# An antibody Fv against a bacterial nucleotidyltransferase domain

## The starting design

The target is a bacterial protein containing a polymerase beta nucleotidyltransferase domain, and the binder is an antibody Fv.

Target sequence: MRPPISNEVVDQEIGKAVDFLSHWPGVRRIWLFGSAAKGRRLDWRSDLDFAVEGMSSNERYRAWSELDERMRIPIDLVLLETADPAVRAEVLRWGKLLYEA

Starting design: VH: DVQLQESGPSLVKPSQTLSLTCSVTGDSITNGRWSWIRKFPGNRLEYMGYVADEEYTYYNPSLKSRISITRDTSKNQYYLDLNSVTTEDTATYYCANWGVLYWGQGTLVTVSA VL: DIVLTQSPATLSVTPGNSVSLSCRASQSIDIPVHWYQQKSHESPRLLIKYASELMSGIPSRFSGSGSGTDFTLSINSVETEDFGMYFCQQKEKNSATFGGGTKLEIK

Backbone model:
């Protein structure tokens, strides 16, 4: 049995990610998607899934890695422009828009 | 200007618990994840694990039942406990942030009778 | 499980000459490796992030390249202060993997 991560910790980490990503050159929009966006309880095996629009494709792994270094919860980072069509559809349909420039 | 400093005993007897402290300045340990890494004689490096929260840790499977990494946010410190040590646990122990960008100076721990 | 294999294990060089150190991953990696230098009795020092991004304060004679499985650290015109151990490191979701190291020593 593993306790879920508190909603307060999750909210703090989402806020941190938005603050970081919104200052990355070119970023226009940021979404949360996946389990956290659907309101599911997160646990120690969970990731926070973010999608961004506007970031240069050759910077994704750098942005991911540097953000991940600051996070208590592991993250995934997807560029909306190059995402697999199923992921893009999920983000646009079910994602929670967190930031728009 | 994040600084990490290891402290603890330099000599531990076999079967005992090796306990080390990492003191962090220049950042709060509530920001991100904080690691222990060790270097064996012969220069092999092994990532041991991290703590992100009291209930959110990762441990190298090779150490799984013997290792515990905990923290005390009021002291801005985190800790390594390695149980049931043998001479094969003799190594220099480093604390480091999760990104492995900042390392402590390292502390040599010798396990011998 | 990703294994990083560094070669050669030891590389002897006369100061002024150039060298290349190899780091090979057992499978393709998304985040390019980082390179560290460690001199005797010191902590590792980060030289290069993401295969090719030189850290501030590191001499320009150091450079890195590679992607996927094959990564190279190059030192153009080796200086005496460059001798020591060099490690590549790969970041995974929850762990870090280090190569076995290359010892750079005076010929």
């Amino acid at each position: 049995m593993r306790p879920p991560i508190s909603n307060e910790v999750v909210d703090q980490e989402i806020g941190k990610a938005v603050d970081f990503l919104s200052h990355w050159p070119g970023v226009r929009r940021i979404w949360l998607f996946g389990s956290a966006a659907k309101g599911r309880r997160l646990d120690w095996r969970s990731d926070l899934d973010f999608a961004v629009e506007g970031m240069s494709s050759n910077e994704r792994y750098r942005a991911w890695s540097e953000l991940d270094e600051r996070m208590r919860i592991p993250i995934d980072l997807v560029l909306l422009e190059t995402a697999d069509p199923a992921v893009r559809a999920e983000v646009l349909r079910w994602g929670k828009l967190l930031y728009e420039a | 200007d994040v600084q990490l400093q290891e402290s603890g005993p330099s000599l531990v007897k076999p079967s005992q618990t090796l306990s080390l402290t990492c003191s962090v300045t220049g950042d709060s340990i509530t920001n991100g994840r904080w690691s222990w890494i060790r270097k064996f004689p012969g220069n092999r490096l092994e990532y041991m694990g991290y703590v992100a929260d009291e209930e959110y840790t990762y441990y190298n499977p090779s150490l799984k039942s013997r290792i515990s990494i905990t923290r005390d946010t009021s002291k801005n410190q985190y800790y390594l406990d390695l149980n049931s040590v043998t001479t094969e646990d003799t190594a220099t122990y480093y604390c480091a942030n999760w990104g492995v960008l900042y390392w402590g100076q390292g502390t040599l721990v010798t396990v011998s009778a | 499980d990703i294994v990083l294999t560094q070669s050669p294990a030891t590389l002897s060089v006369t100061p002024g000459n150039s060298v290349s150190l190899s780091c090979r991953a057992s499978q393709s990696i998304d985040i390019p490796v980082h390179w560290y230098q460690q001199k005797s009795h010191e902590s590792p020092r980060l030289l290069i992030k993401y295969a090719s991004e030189l850290m501030s304060g590191i001499p320009s004679r150091f450079s890195g390249s590679g992607s996927g499985t094959d990564f190279t650290l190059s030192i153009n015109s080796v200086e005496t202060e460059d001798f020591g151990m060099y490690f590549c490191q790969q970041k995974e979701k929850n762990s870090a993997t280090f190569g076995g190291g290359t010892k750079l020593e005076i010929k």

Residues are numbered sequentially along each chain, not by an antibody scheme. All structures and effects on binding here are computed estimates, and none has been measured.

The light chain lies along the target helix from Arg60 to Arg70, pairing charges with Arg60, Arg62, Asp68 and Glu69 and resting against Tyr61 and Trp64. The heavy chain reaches Asp68 and covers the following loop, Met71 to Pro74, along with Pro3, Ile5 and Trp44. Each design is built on the best so far, the incumbent, and compared with it.

## The Ile5 patch and the helix face

Heavy Y56D replaces a CDR-H2 tyrosine that lies against target Ile5, Trp44, Ile73 and Pro74 and hydrogen-bonds to the Ser46 backbone. Predicted affinity decreases sharply. Of those partners, Asp56 retains only Trp44. A short, charged side chain probably suits this hydrophobic patch poorly.

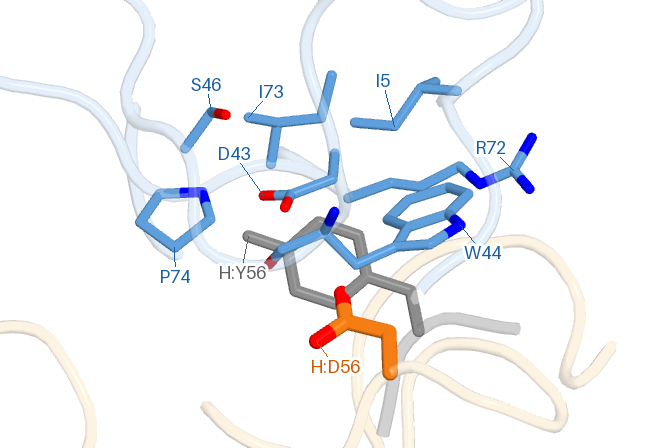
Heavy Y56D near target Ile5, Trp44 and Pro74, with the old side chain gray, the new one orange and target residues blue. Only one of the repeated predictions is pictured each time, with dashes for its possible hydrogen bonds; the description keeps to bonds found in a majority of the models.

Heavy Y56T + light K91L changes the same tyrosine and a CDR-L3 lysine that touches target Trp64, hydrogen-bonds to Ser65 and forms salt bridges with Asp68 and Glu69. The design is predicted to bind worse. Thr56 only grazes Ile5 and Arg72, and Leu91 makes no lasting contact. Lost packing, lost charge pairing or both could be responsible.

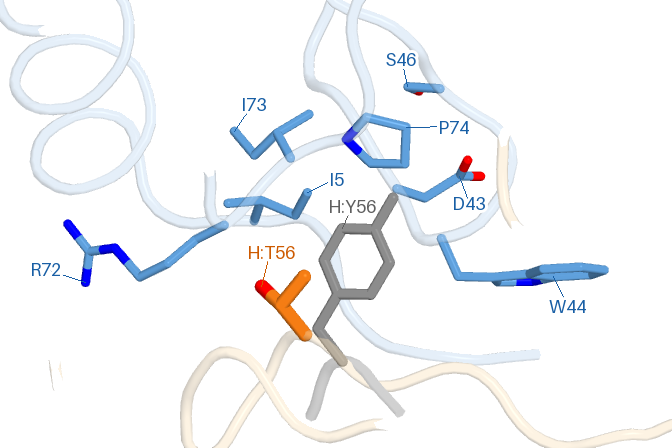
Heavy Y56T beside target Ile5, Trp44, Arg72 and Pro74.

Heavy G32D + light K91Q alters that lysine along with a CDR-H1 glycine that sits loosely near target Lys16 and Arg70 to Arg72. The pair is computed to be unfavorable. Gln91 keeps a hydrogen bond to Ser65 but forms no salt bridge, while Asp32 brushes the like-charged Glu69. Both edits plausibly weaken the match to the acidic end of the helix.

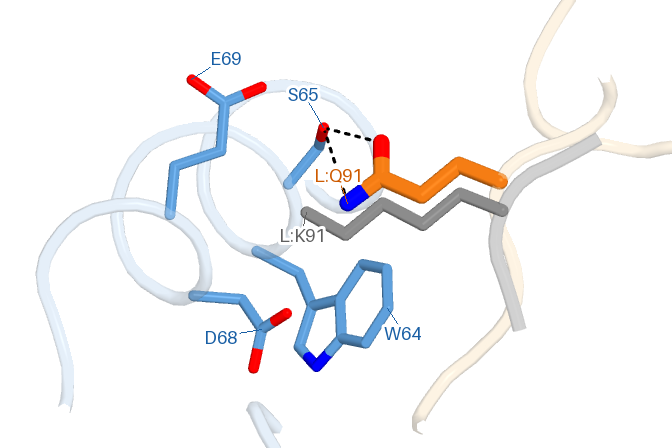
Light K91Q with target Trp64, Ser65, Asp68 and Glu69.

## CDR-H1 and the Arg70 to Arg72 stretch

Heavy G32W alone puts a large ring on the same lightly engaged glycine. Predicted affinity increases, and this design becomes the incumbent. Trp32 lies against target Arg70, while light Tyr50 gains a hydrogen bond to Glu66 and light Lys91 packs against Asp68. An indole is a good partner for arginine's long side chain and likely fills space that glycine leaves empty.

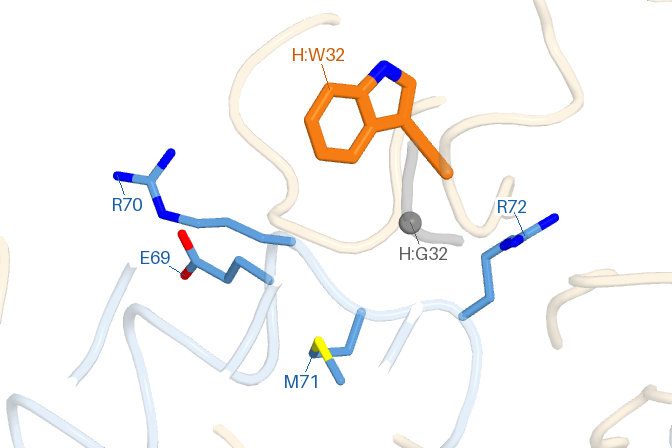
Heavy G32W beside target Glu69, Arg70, Met71 and Arg72.

Next door, heavy N31Y replaces an asparagine in only glancing contact with target Lys16, Arg70 and Arg72. Predicted binding is unchanged, and the incumbent stays. Tyr31 hydrogen-bonds to Lys16 through its backbone, which needs no particular side chain, so the ring seems to add little.

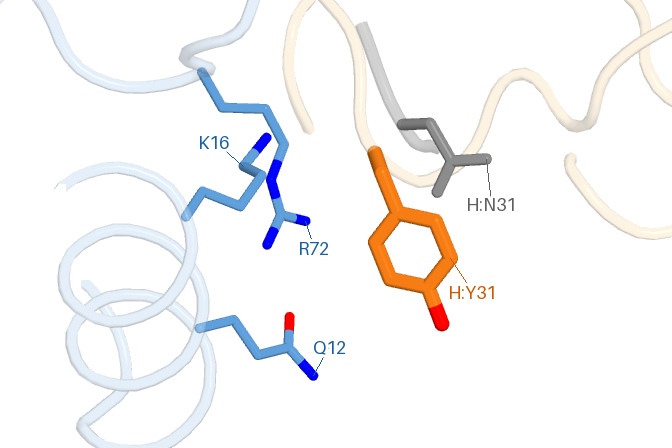
Heavy N31Y near target Gln12, Lys16 and Arg72.

Heavy W32G + light D30E removes the tryptophan from target Arg70 and lengthens the aspartate paired with Arg60. Predicted binding is reduced. Glu30 preserves the salt bridge, but Gly32 is again only loosely engaged, and a new salt bridge from heavy Asp53 to Arg72 does not compensate. Given the earlier single edit, losing the indole is the likelier cause.

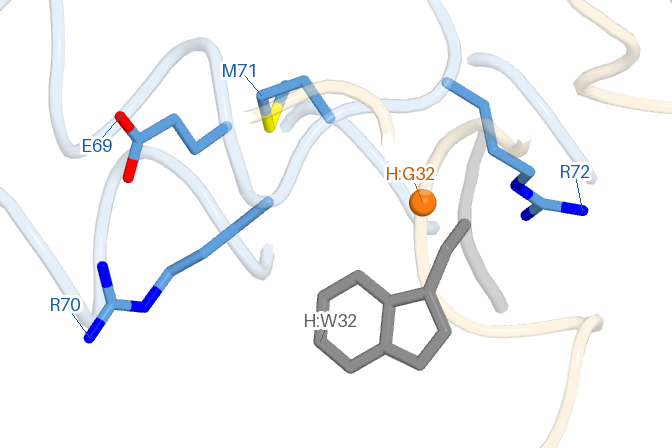
Heavy W32G beside target Arg70, Met71 and Arg72.

Heavy N31R + A52P changes the loosely placed asparagine and a CDR-H2 alanine that rests on target Arg72. Together they are predicted to be harmful. Arg31 only skims Arg72, Pro52 contacts Trp44 instead of Arg72, and heavy Glu55 leaves Pro3. Added positive charge near Arg72 may hurt, or proline may reshape the loop.

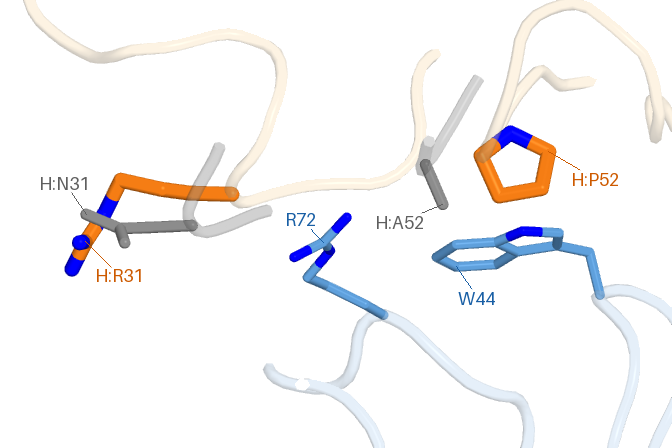
Heavy N31R + A52P with target Trp44 and Arg72.

Heavy R33Q + light P32A edits a proline lying on target Tyr61 and an arginine with several roles: it pairs with Asp68, hydrogen-bonds to the Asp68 and Met71 backbones, and lies against Arg72. The design is predicted to bind much worse. No reliable pose emerges, so new contacts cannot be described. Glutamine lacks arginine's charge and reach, which could unseat the binder, though the proline edit may contribute.

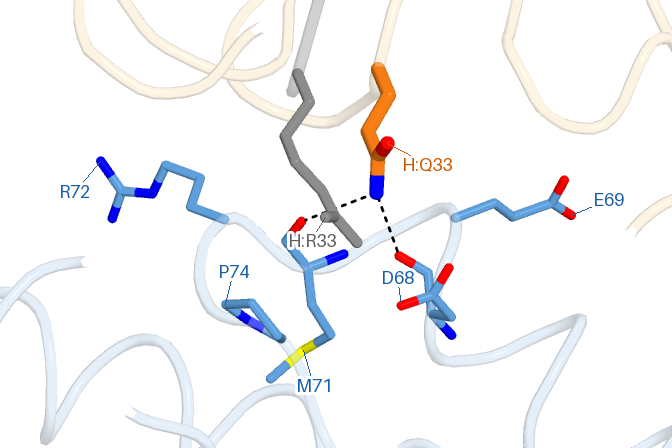
Heavy R33Q with target Asp68, Met71 and Arg72.

## CDR-H2 at the N-terminus and CDR-L1 at Tyr61

Heavy T57W enlarges a threonine that makes only faint contact with target Arg2. Predicted affinity decreases. Trp57 packs against Arg2 and hydrogen-bonds to it through its backbone, but light Lys49 loses a salt bridge with Glu66 and light Lys91 comes off Trp64. The gain at the edge may come at the price of a poorer seat on the helix.

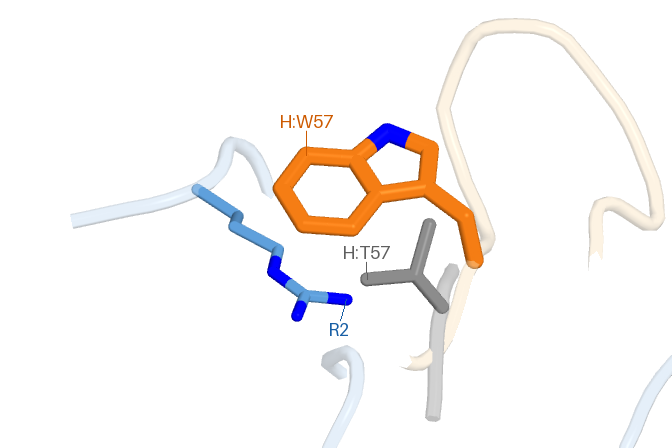
Heavy T57W next to target Arg2.

Heavy T57Q + light P32V changes that threonine and the proline on target Tyr61. This combination is computed to be unfavorable. Gln57 finds no stable partner. Val32 touches Tyr61 and Ser65, but three light-chain contacts disappear: Asp30 with Arg60, Ile31 with Trp64 and Lys49 with Glu69. Proline may hold CDR-L1 in shape, although its effect is not isolated.

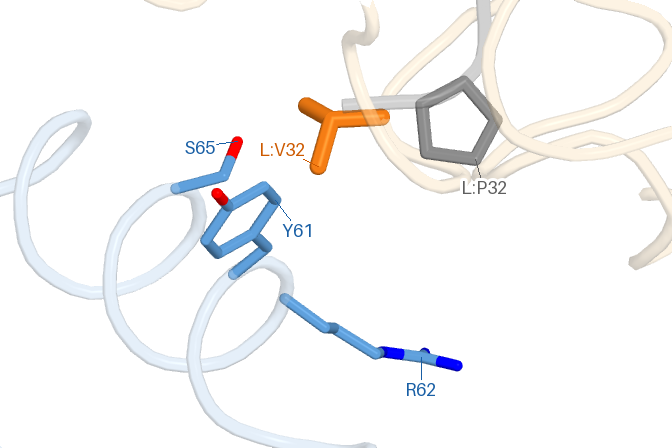
Light P32V with target Tyr61, Arg62 and Ser65.

Heavy E55F + light I31V replaces a glutamate against target Pro3 and an isoleucine against Trp64. Predicted binding is improved, giving a new incumbent with both edits. Phe55 stays on Pro3, and Val31 touches Tyr61 as well as Trp64. The smaller valine may nestle better against these two aromatics, and a ring is a reasonable partner for proline, but this design cannot apportion the credit.

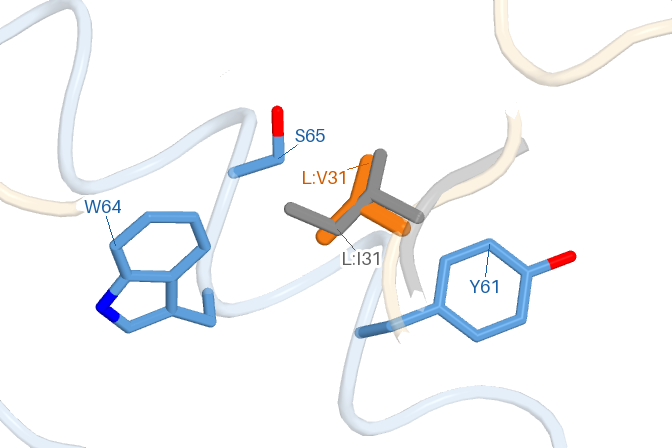
Light I31V with target Tyr61, Trp64 and Ser65.

Heavy Y56I + V100L changes the tyrosine, now on target Ile5, Trp44 and Pro74 and still bonded to the Ser46 backbone, and a CDR-H3 valine with no persistent target contact. The pair is predicted to be helpful, and both edits pass into the incumbent. Ile56 packs against Ile5 and Arg72, while Leu100 remains out of contact. Alongside the aspartate and threonine results, this suggests that position 56 needs hydrophobic bulk more than a ring or hydroxyl. An indirect contribution from Leu100 remains possible.

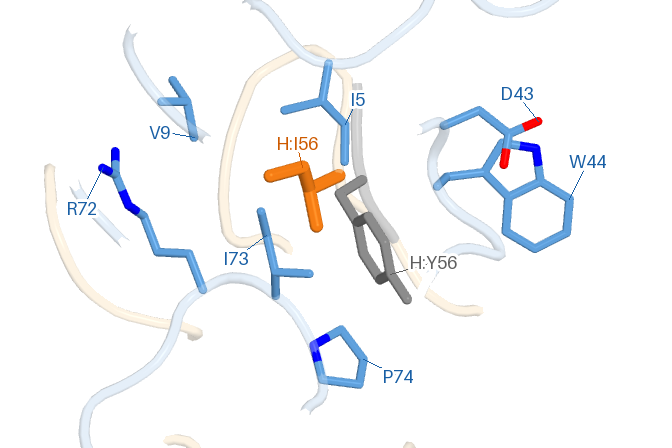
Heavy Y56I among target Ile5, Trp44, Arg72 and Pro74.

## Around Arg72, Asp68 and Pro3

Heavy A52Y + light P32L enlarges the alanine on target Arg72 and the proline on Tyr61. Predicted affinity decreases steeply. Tyr52 adds a hydrogen bond to Arg72 and Leu32 reaches Arg62, yet the incumbent's hydrogen bonds from heavy Asn31 to Lys16 and heavy Thr57 to Arg2 vanish, as does the light Asp30 salt bridge with Arg60. Extra bulk at one or both sites probably displaces the binder.

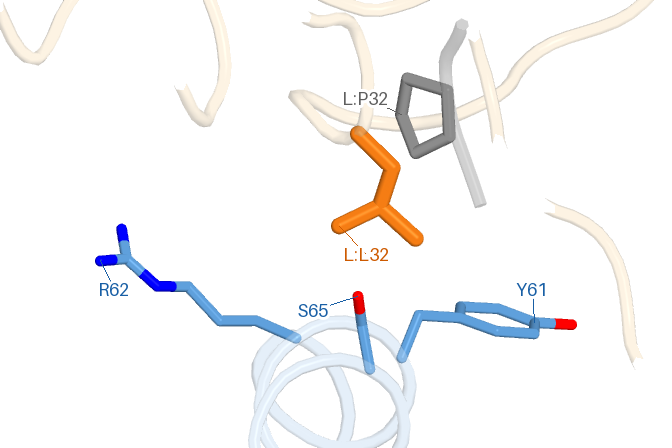
Light P32L with target Tyr61, Arg62 and Ser65.

Heavy R33L + Y50M replaces the arginine that grips target Asp68, Met71 and Arg72, and a tyrosine that just reaches Pro74. Predicted binding is greatly reduced. Leu33 only brushes Glu69 to Arg72, and Met50 has no regular contact. Heavy Asp53 and Tyr58 engage Arg72, but heavy Trp32 leaves Arg70 and Phe55 leaves Pro3. Both designs lacking Arg33 fare badly, which points to it as an anchor, though each carries a second edit.

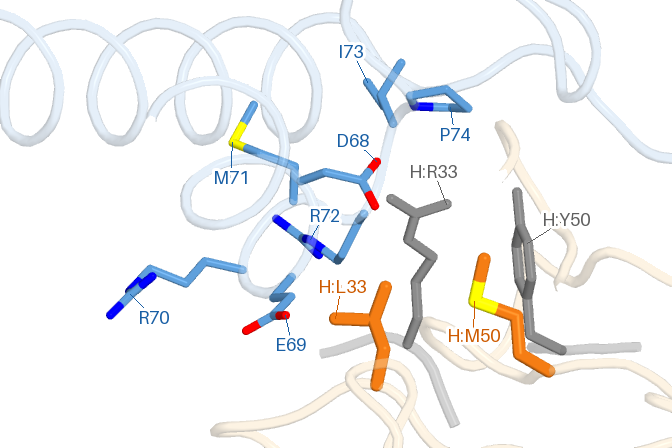
Heavy R33L + Y50M with target Asp68 to Pro74.

Heavy F55E returns the phenylalanine on target Pro3 to glutamate. The edit is predicted to be harmless, with no gain either, so the incumbent stands. Glu55 also rests on Pro3. The ring therefore looks dispensable, and light I31V probably supplied the earlier improvement, although the background has since changed.

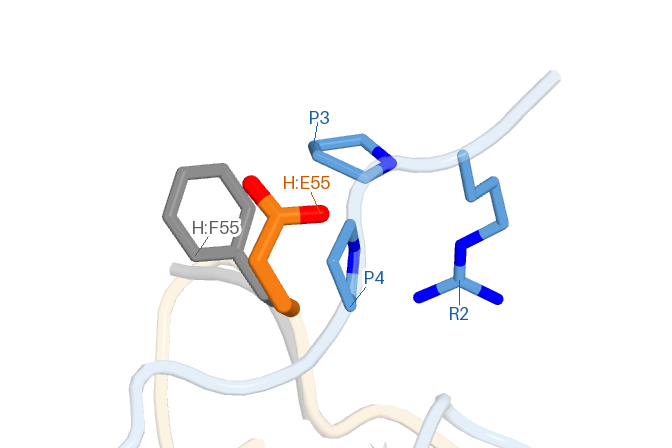
Heavy F55E with target Arg2, Pro3 and Pro4.

Heavy F55E + W98Y combines that reversion with an edit to the CDR-H3 tryptophan that hydrogen-bonds to target Asp68 and lies against Asp68 and Glu69. Predicted binding is essentially unchanged, and neither edit is kept. Tyr98 reproduces those contacts, Glu55 now bonds to Arg2 through its backbone, and heavy Asp53 pairs with Arg72. Either aromatic hydrogen-bond donor appears to serve at position 98.

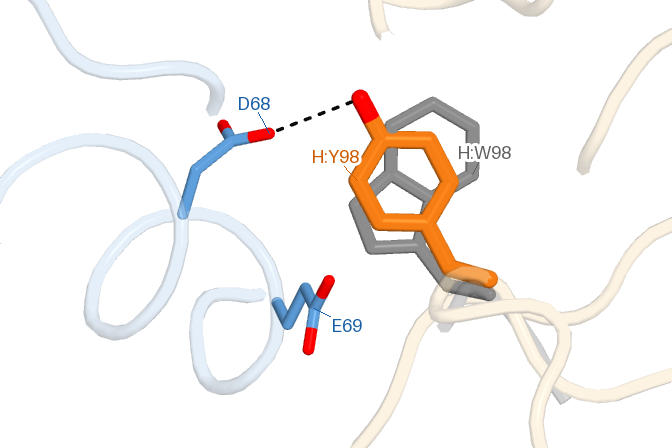
Heavy W98Y with target Asp68 and Glu69.

## The resulting interface

The best design overall is the one formed by heavy Y56I + V100L. It carries heavy G32W + E55F + Y56I + V100L and light I31V, has a confidently modelled interface, and is predicted to bind far better than the start.

Final design: VH: DVQLQESGPSLVKPSQTLSLTCSVTGDSITNWRWSWIRKFPGNRLEYMGYVADEFITYYNPSLKSRISITRDTSKNQYYLDLNSVTTEDTATYYCANWGLLYWGQGTLVTVSA VL: DIVLTQSPATLSVTPGNSVSLSCRASQSIDVPVHWYQQKSHESPRLLIKYASELMSGIPSRFSGSGSGTDFTLSINSVETEDFGMYFCQQKEKNSATFGGGTKLEIK

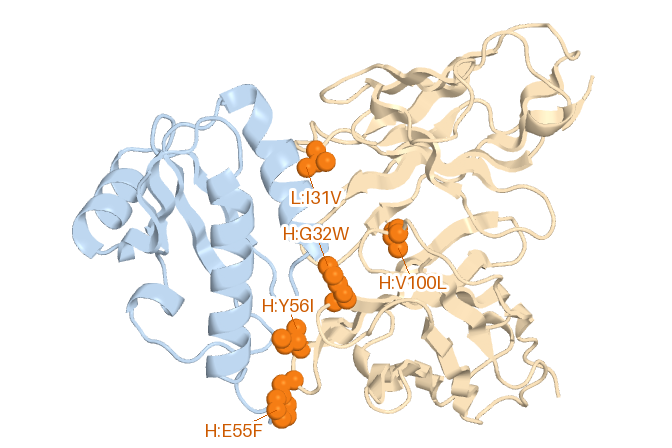
The whole final complex, with the target pale blue, the binder pale orange and side chains that differ from the start as orange spheres.

## What this target wants

At the acidic end of the target helix, the predictions favor positive, hydrogen-bonding side chains: heavy Arg33 and light Lys91 both pair with Asp68, with tryptophan or tyrosine alongside at heavy 98. Toward the other end, they favor keeping the acids at light 30 and 53, opposite Arg60 and Arg62.

For packing, the predictions favor tryptophan at heavy 32 against Arg70, a substantial hydrophobe such as isoleucine at heavy 56 against Ile5, and probably valine at light 31 against Tyr61 and Trp64. Heavy 31 tolerates asparagine or tyrosine, and heavy 55 glutamate or phenylalanine.

They disfavor aspartate at heavy 56, tryptophan at heavy 57 and, on the evidence of paired edits only, neutralizing heavy Arg33 or light Lys91 and replacing heavy Ala52 or light Pro32. A new local contact is a poor bargain in these models when it costs established contacts elsewhere on the target.